Changing a minibinder against an AbrB family regulator

The target is an AbrB family transcriptional regulator from Selenomonas, possibly just one domain of it.

Target sequence: MLNQKKISRAGGVTIPAHLRRELGLEAGEVMDIGYTDKGDIVLHRARGFCLFCKSDHDLIMYEGRFVCSTCINRMKKEAEQHV

Starting binder: ESLVALMRRVLDALKKSEPKSKDDVQRIVDDAFDFLNDEVANDPDADEDDADIPRIMKSIINPILEKLAKKSPAKLLKVVQNLFRVFIEMIESQ

Backbone model:
Amino acid sequence: MLNQKKISRAGGVTIPAHLRRELGLEAGEVMDIGYTDKGDIVLHRARGFCLFCKSDHDLIMYEGRFVCSTCINRMKKEAEQHV
Amino acid sequence: ESLVALMRRVLDALKKSEPKSKDDVQRIVDDAFDFLNDEVANDPDADEDDADIPRIMKSIINPILEKLAKKSPAKLLKVVQNLFRVFIEMIESQ
């Protein structure tokens, strides 16, 4: 049950491969890193969906929700077209 | 009534509006989002997305209106109308 890894000089730690497979973790997935009052390091998966179109890639955080680049570009095009 | 249907009703009302000033445009926008927020708040079937969509839409629209502050009230309202149309299209593009 315990997966022990040493932290590197650069501050990195590898998530064991079997945990990555079990959780479907892929290279490039964004993690929010926090800690508890007891000093535990906590990794939260930041994976989300676009609020408007439900895309799961190219997301930015906007006022507490994700919005994808496609939706952003459509809004930006519309605003620029009528400047 | 679904959020999209409510947004279409707002868009139709925006198309009939004749703003007299920039402040009038802002009032029309504020009233539109107050309507959407009230309808969602009173809908027992509304989910977290239904509650967050109007908030995020307003947070996108308001800075655009500030950036375009030198445009006429009619042009500002037209931008709002077009943004509402795009929002509806993005939600329906699933």

All structures and binding outcomes here are computed predictions, not assay results.

Q: How does Ile56Arg in the binder compare with the starting design?

A: It probably underperforms. Ile56, on helix 3, packs against the target's Leu51, Phe52, Tyr62, Glu63 and Arg65. The mutant yields no reliable complex, perhaps because a long, charged side chain fits this largely hydrophobic patch poorly.

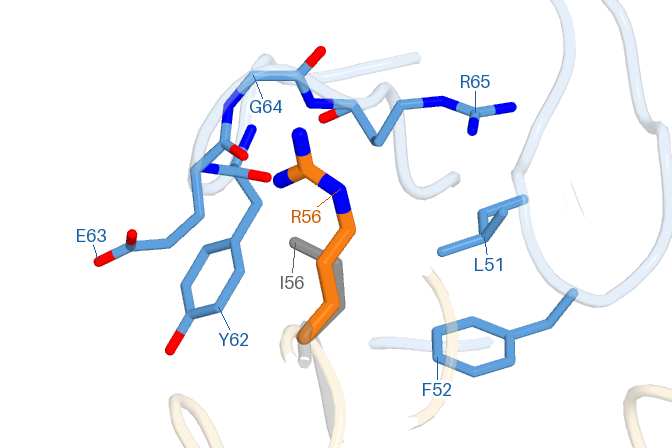
Ile56Arg laid onto the earlier pose near target Leu51, Phe52, Tyr62 and Arg65, with the old side chain gray, the new orange and target residues blue. Here and below, any dashes link polar atoms that lie close in one sampled model; the discussion ignores those that don't recur across predictions.

Q: Is Ser93Thr likely to hurt the interaction?

A: No, it probably stays the same. This helix 4 serine grazes the target's Cys53, and threonine only brushes Cys53 and Arg74. The starting design is kept.

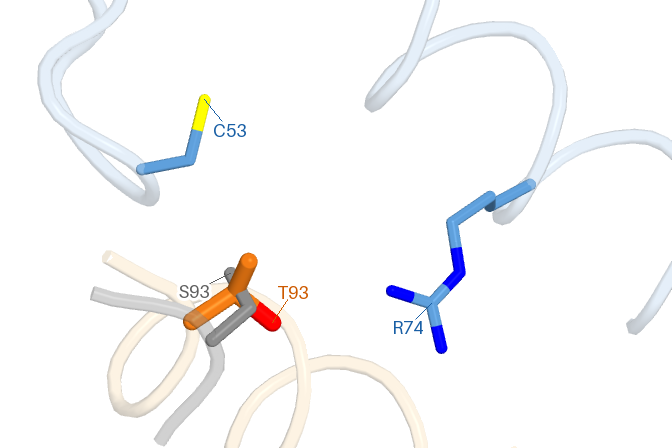
Ser93Thr with target Cys53 and Arg74.

Q: What does Val86Phe do to affinity?

A: It is predicted to lower it. Val86, on helix 4, rests against the target's Arg74 and Glu78. With phenylalanine no dependable binding arrangement emerges, suggesting too little room for a ring.

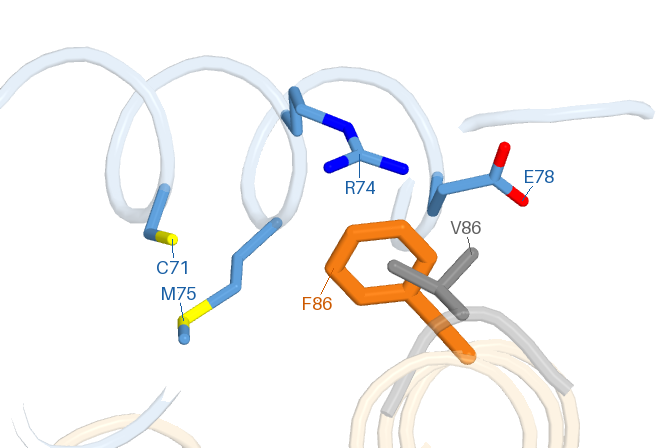
Val86Phe with target Cys71, Arg74, Met75 and Glu78.

Q: Is the Glu89Gln mutant predicted to be the better binder?

A: No, it is predicted comparable. On helix 4, a salt bridge to the target's Arg74 becomes a hydrogen bond, so a neutral polar partner seems sufficient. Glu89 stays.

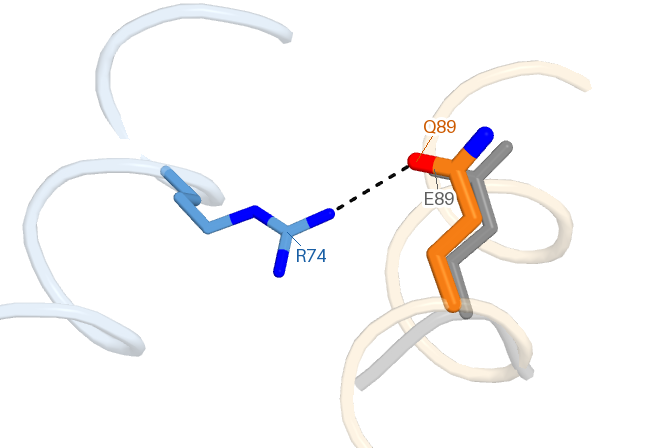
Glu89Gln with target Arg74.

Q: How does Met90Ile compare with the best design so far?

A: It probably outperforms it and is carried forward. Both side chains reach from helix 4 to the target's Phe52, Cys71 and Arg74, but isoleucine trades Met75 for Cys53. Binder Ile53, Ile60 and Ile64 also gain packing, so the compact, branched residue may let helix 3 settle closer.

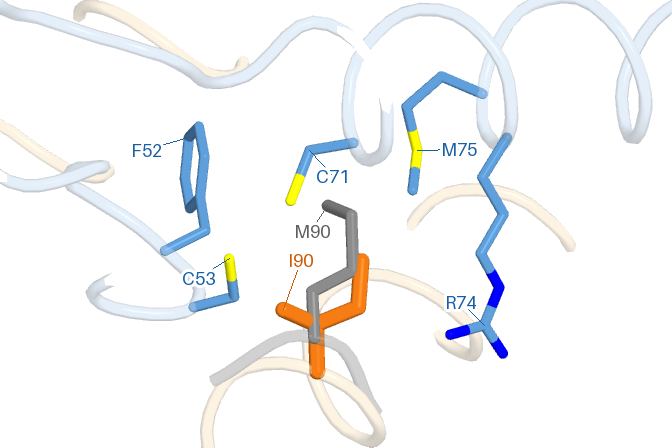
Met90Ile with target Phe52, Cys53, Cys71, Arg74 and Met75.

Q: Is Lys75Leu likely to hurt the interaction?

A: No, it should stay about the same. This helix 4 lysine has no lasting target contact, and leucine merely skims the target's His82, apparently adding little. Lys75 stays.

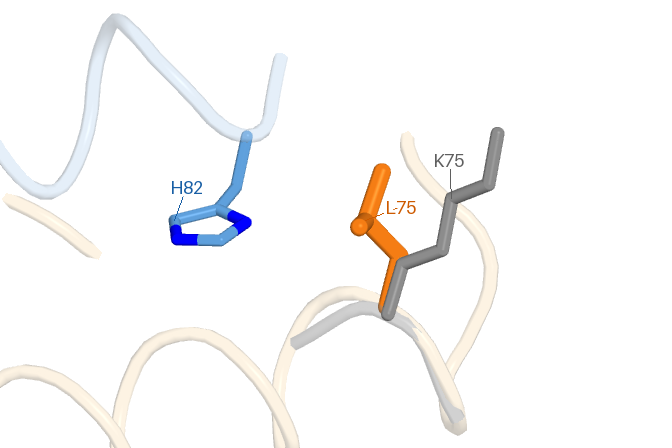
Lys75Leu with target His82.

Q: What does Met57Arg do to affinity?

A: It is predicted to lower it sharply. Met57, on helix 3, lies against the target's Phe52, and the mutant cannot be placed with confidence. Burying a charge in this hydrophobic cluster is a plausible cause.

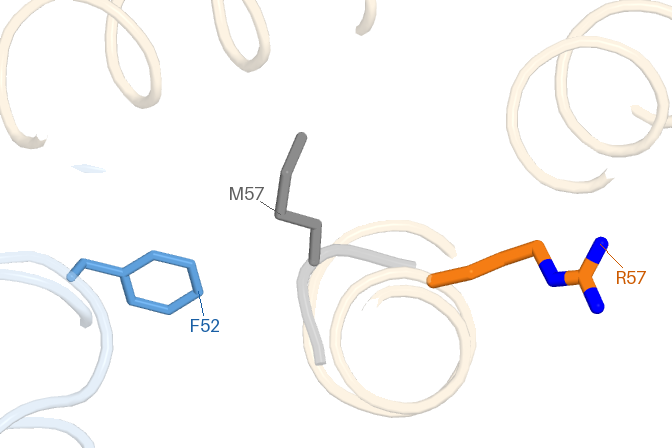
Met57Arg laid onto the earlier pose, with target Phe52.

Q: Is the Asp49Trp mutant predicted to be the better binder?

A: No, it is predicted comparable. Asp49, on helix 3, touches the target's Leu51 and forms salt bridges with Lys54 and Arg65. Tryptophan keeps none of these, but binder Asp50 takes over Leu51 and Arg65, which may compensate. Asp49 stays.

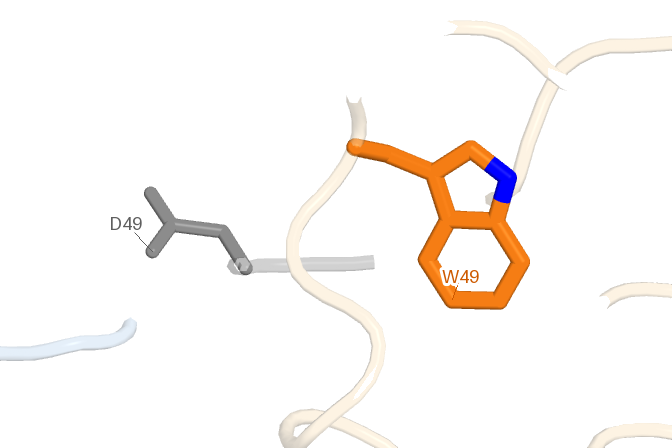
Asp49Trp with the old binder laid onto the new pose and no target residue close enough to draw.

Q: How does Leu68His compare with the best design so far?

A: It probably does better, and histidine is adopted. On helix 3, leucine only grazes the target's Ala79, whereas histidine packs against Glu80, where a polar ring may be more at home. Binder Lys75 and Lys78 also gain contact with the target's tail, though a few contacts with its Met75 and Glu78 disappear.

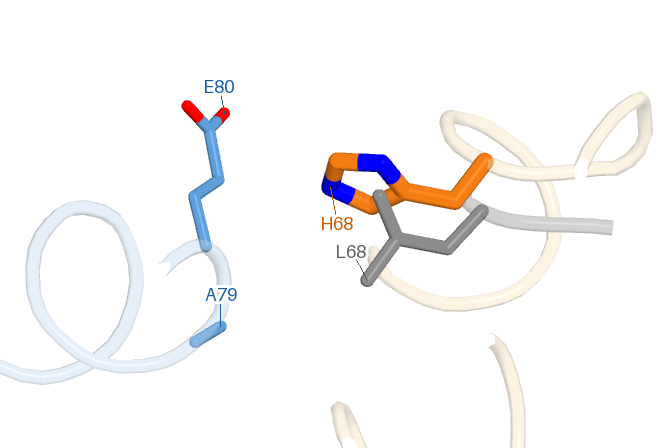
Leu68His with target Ala79 and Glu80.

Q: Are Ser72Thr and Ile90Arg together likely to hurt the interaction?

A: Yes, they likely hurt it. Binder position 72, in a loop, stays clear of the target. Arg90 keeps only Cys71 of isoleucine's target partners and puts its positive charge near the target's Arg74. Lost packing and repulsion could explain the result, although neither change is tested alone.

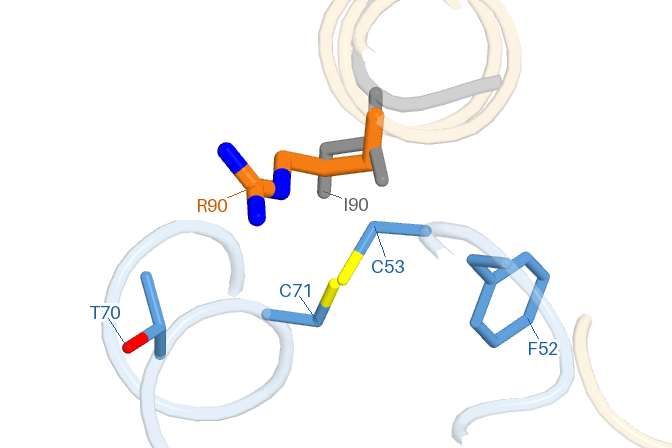
Ile90Arg with the old binder laid onto the new pose, near target Phe52, Cys53, Thr70 and Cys71.

Q: What do Asp52Glu and Arg55Leu do to affinity?

A: They are predicted to lower it greatly. On helix 3, Glu52 still touches the target's Arg65 but loses aspartate's salt bridge. Leu55 gives up arginine's salt bridge and backbone hydrogen bond to the target's Glu63. These polar links seem important, but their separate contributions are unknown.

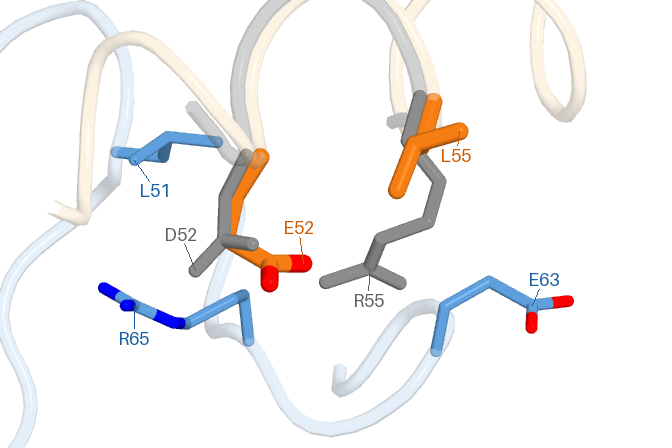
Asp52Glu and Arg55Leu with target Leu51, Glu63 and Arg65.

Q: Is the mutant with Lys75Gln and Ile90Met predicted to be the better binder?

A: No, it is predicted far worse. Lys75 now packs on the target's Val83, which glutamine hardly reaches. Met90 trades the target's Cys53 back for Met75, and binder Ile53 and Ile60 lose hold of Phe52. This fits the earlier preference for isoleucine, though glutamine may share the blame.

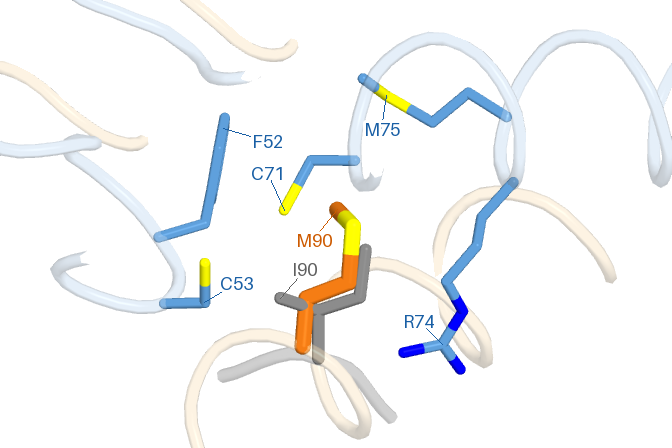
Ile90Met with target Phe52, Cys53, Cys71, Arg74 and Met75.

Q: How does Ile56Val with Pro63Leu compare with the best design so far?

A: It probably outperforms it, and both changes are kept. The smaller Val56 retains the target's Leu51, Phe52, Tyr62 and Arg65, dropping Glu63. Leu63 just brushes the target's Tyr62, whereas proline made no steady contact. Binder Ser59 gains packing and a hydrogen bond with Tyr62, while Arg55 loses its salt bridge. Either a snugger fit at 56 or removing proline from helix 3 might help.

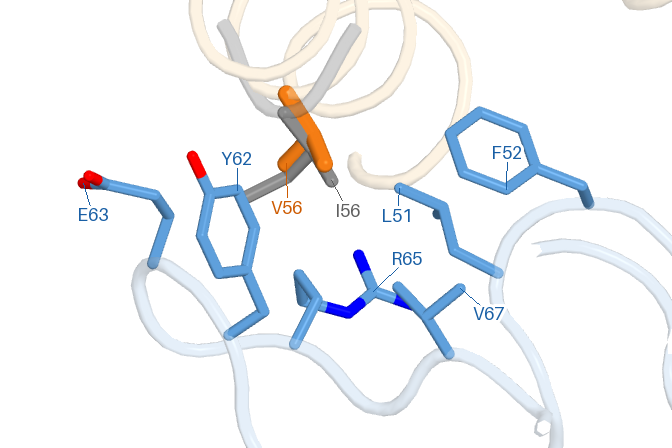
Ile56Val with target Leu51, Phe52, Tyr62, Glu63, Arg65 and Val67.

Q: Is Ser21Thr likely to hurt the interaction?

A: No, it probably stays the same. Neither side chain at this binder loop position engages the target, and serine remains.

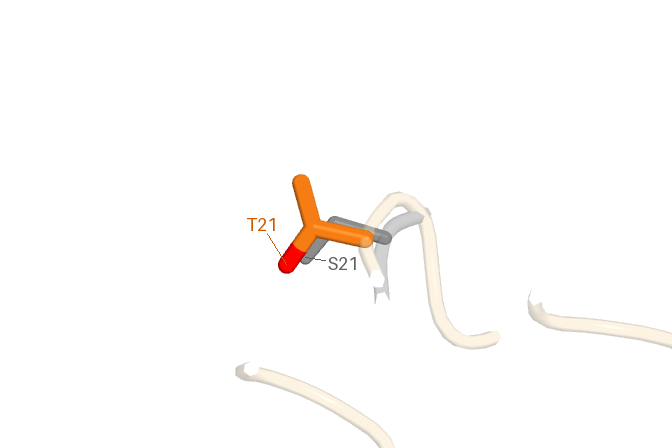
Ser21Thr, with no target residue close enough to draw.

Q: What do Ala32Ser and Asn82Val do to affinity?

A: They are predicted to leave it about unchanged, and neither is kept. Binder position 32, on helix 2, makes no steady contact. Asn82, on helix 4, hydrogen bonds to the backbone of the target's Glu78, Ala79 and Gln81. Valine instead packs against Glu78 and His82, perhaps an even exchange.

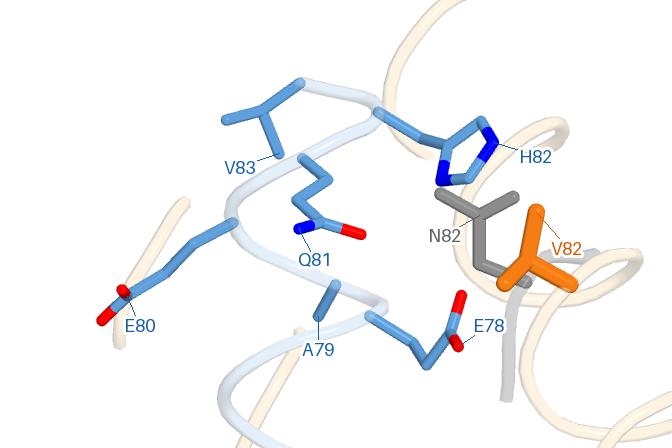
Asn82Val with target Glu78 through Val83.

Q: Is the mutant with His68Leu and Ile90Arg predicted to be the better binder?

A: No, it is predicted worse. Leu68 leaves the target's Glu80 for His82 and Val83, while Arg90 keeps Cys53 and Cys71 but loses Phe52 and Arg74. Each change undoes an earlier gain, so both may contribute.

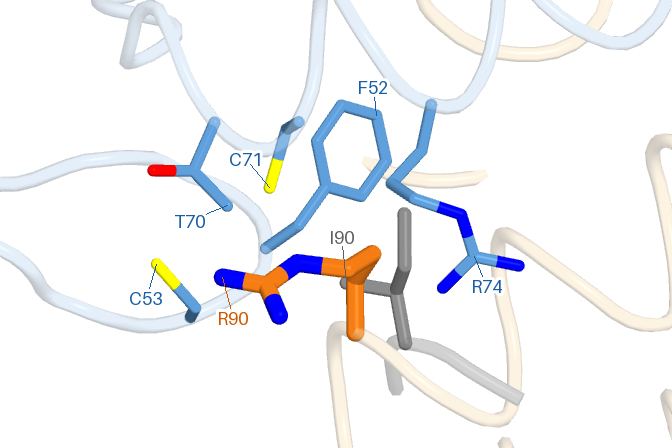
Ile90Arg with target Phe52, Cys53, Thr70, Cys71 and Arg74.

Q: How does Asn82Val alone compare with the best design so far?

A: It probably matches it. Valine again swaps hydrogen bonds to the target's backbone for packing on Glu78 and His82, suggesting that either kind of contact serves. Asn82 stays.

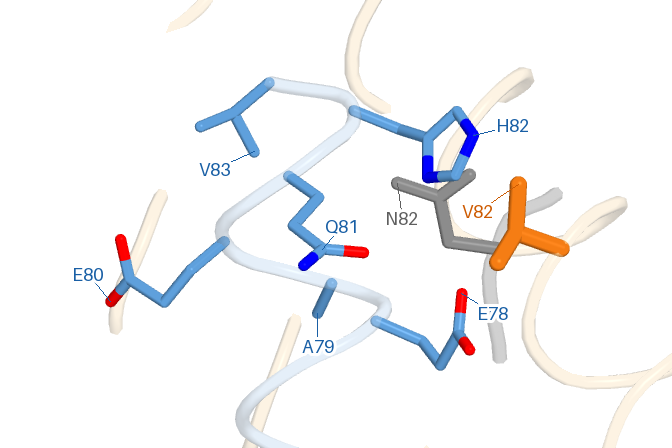
Asn82Val alone, with target Glu78 through Val83.

The best design overall carries Ile56Val, Pro63Leu, Leu68His and Met90Ile. It is predicted to bind far better than the start, with a confidently modelled interface.

Final binder: ESLVALMRRVLDALKKSEPKSKDDVQRIVDDAFDFLNDEVANDPDADEDDADIPRVMKSIINLILEKHAKKSPAKLLKVVQNLFRVFIEIIESQ

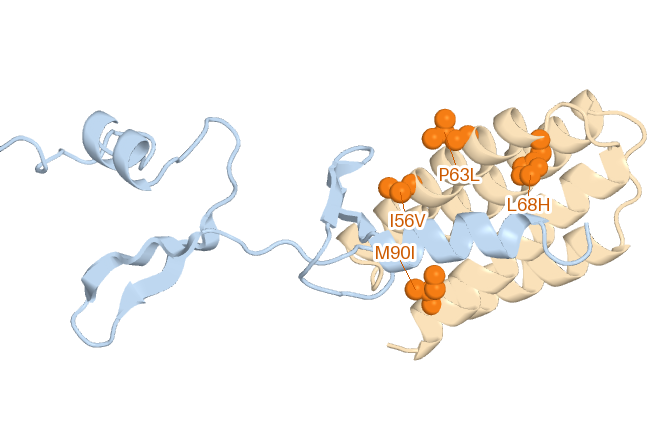
The final complex, with the target pale blue, the binder pale orange and side chains that differ from the start as orange spheres.

The predictions favor a hydrophobic center on binder helices 3 and 4, with Ile53, Val56, Met57, Ile60, Phe87 and Ile90 gathered around the target's Phe52. Compact, branched side chains suit positions 56, 86 and 90. They disfavor arginine at 56 or 57, probably also at 90, and phenylalanine at 86.

Around that center, the predictions favor keeping binder Asp52 and Arg55 as a pair facing the target's Arg65 and Glu63, and histidine over leucine at 68, beside the target's Glu80. The best design also has Leu63 in place of proline and Ser59 bonded to the target's Tyr62. Binder positions 49, 82, 89 and 93 tolerate the changes tried without a predicted gain.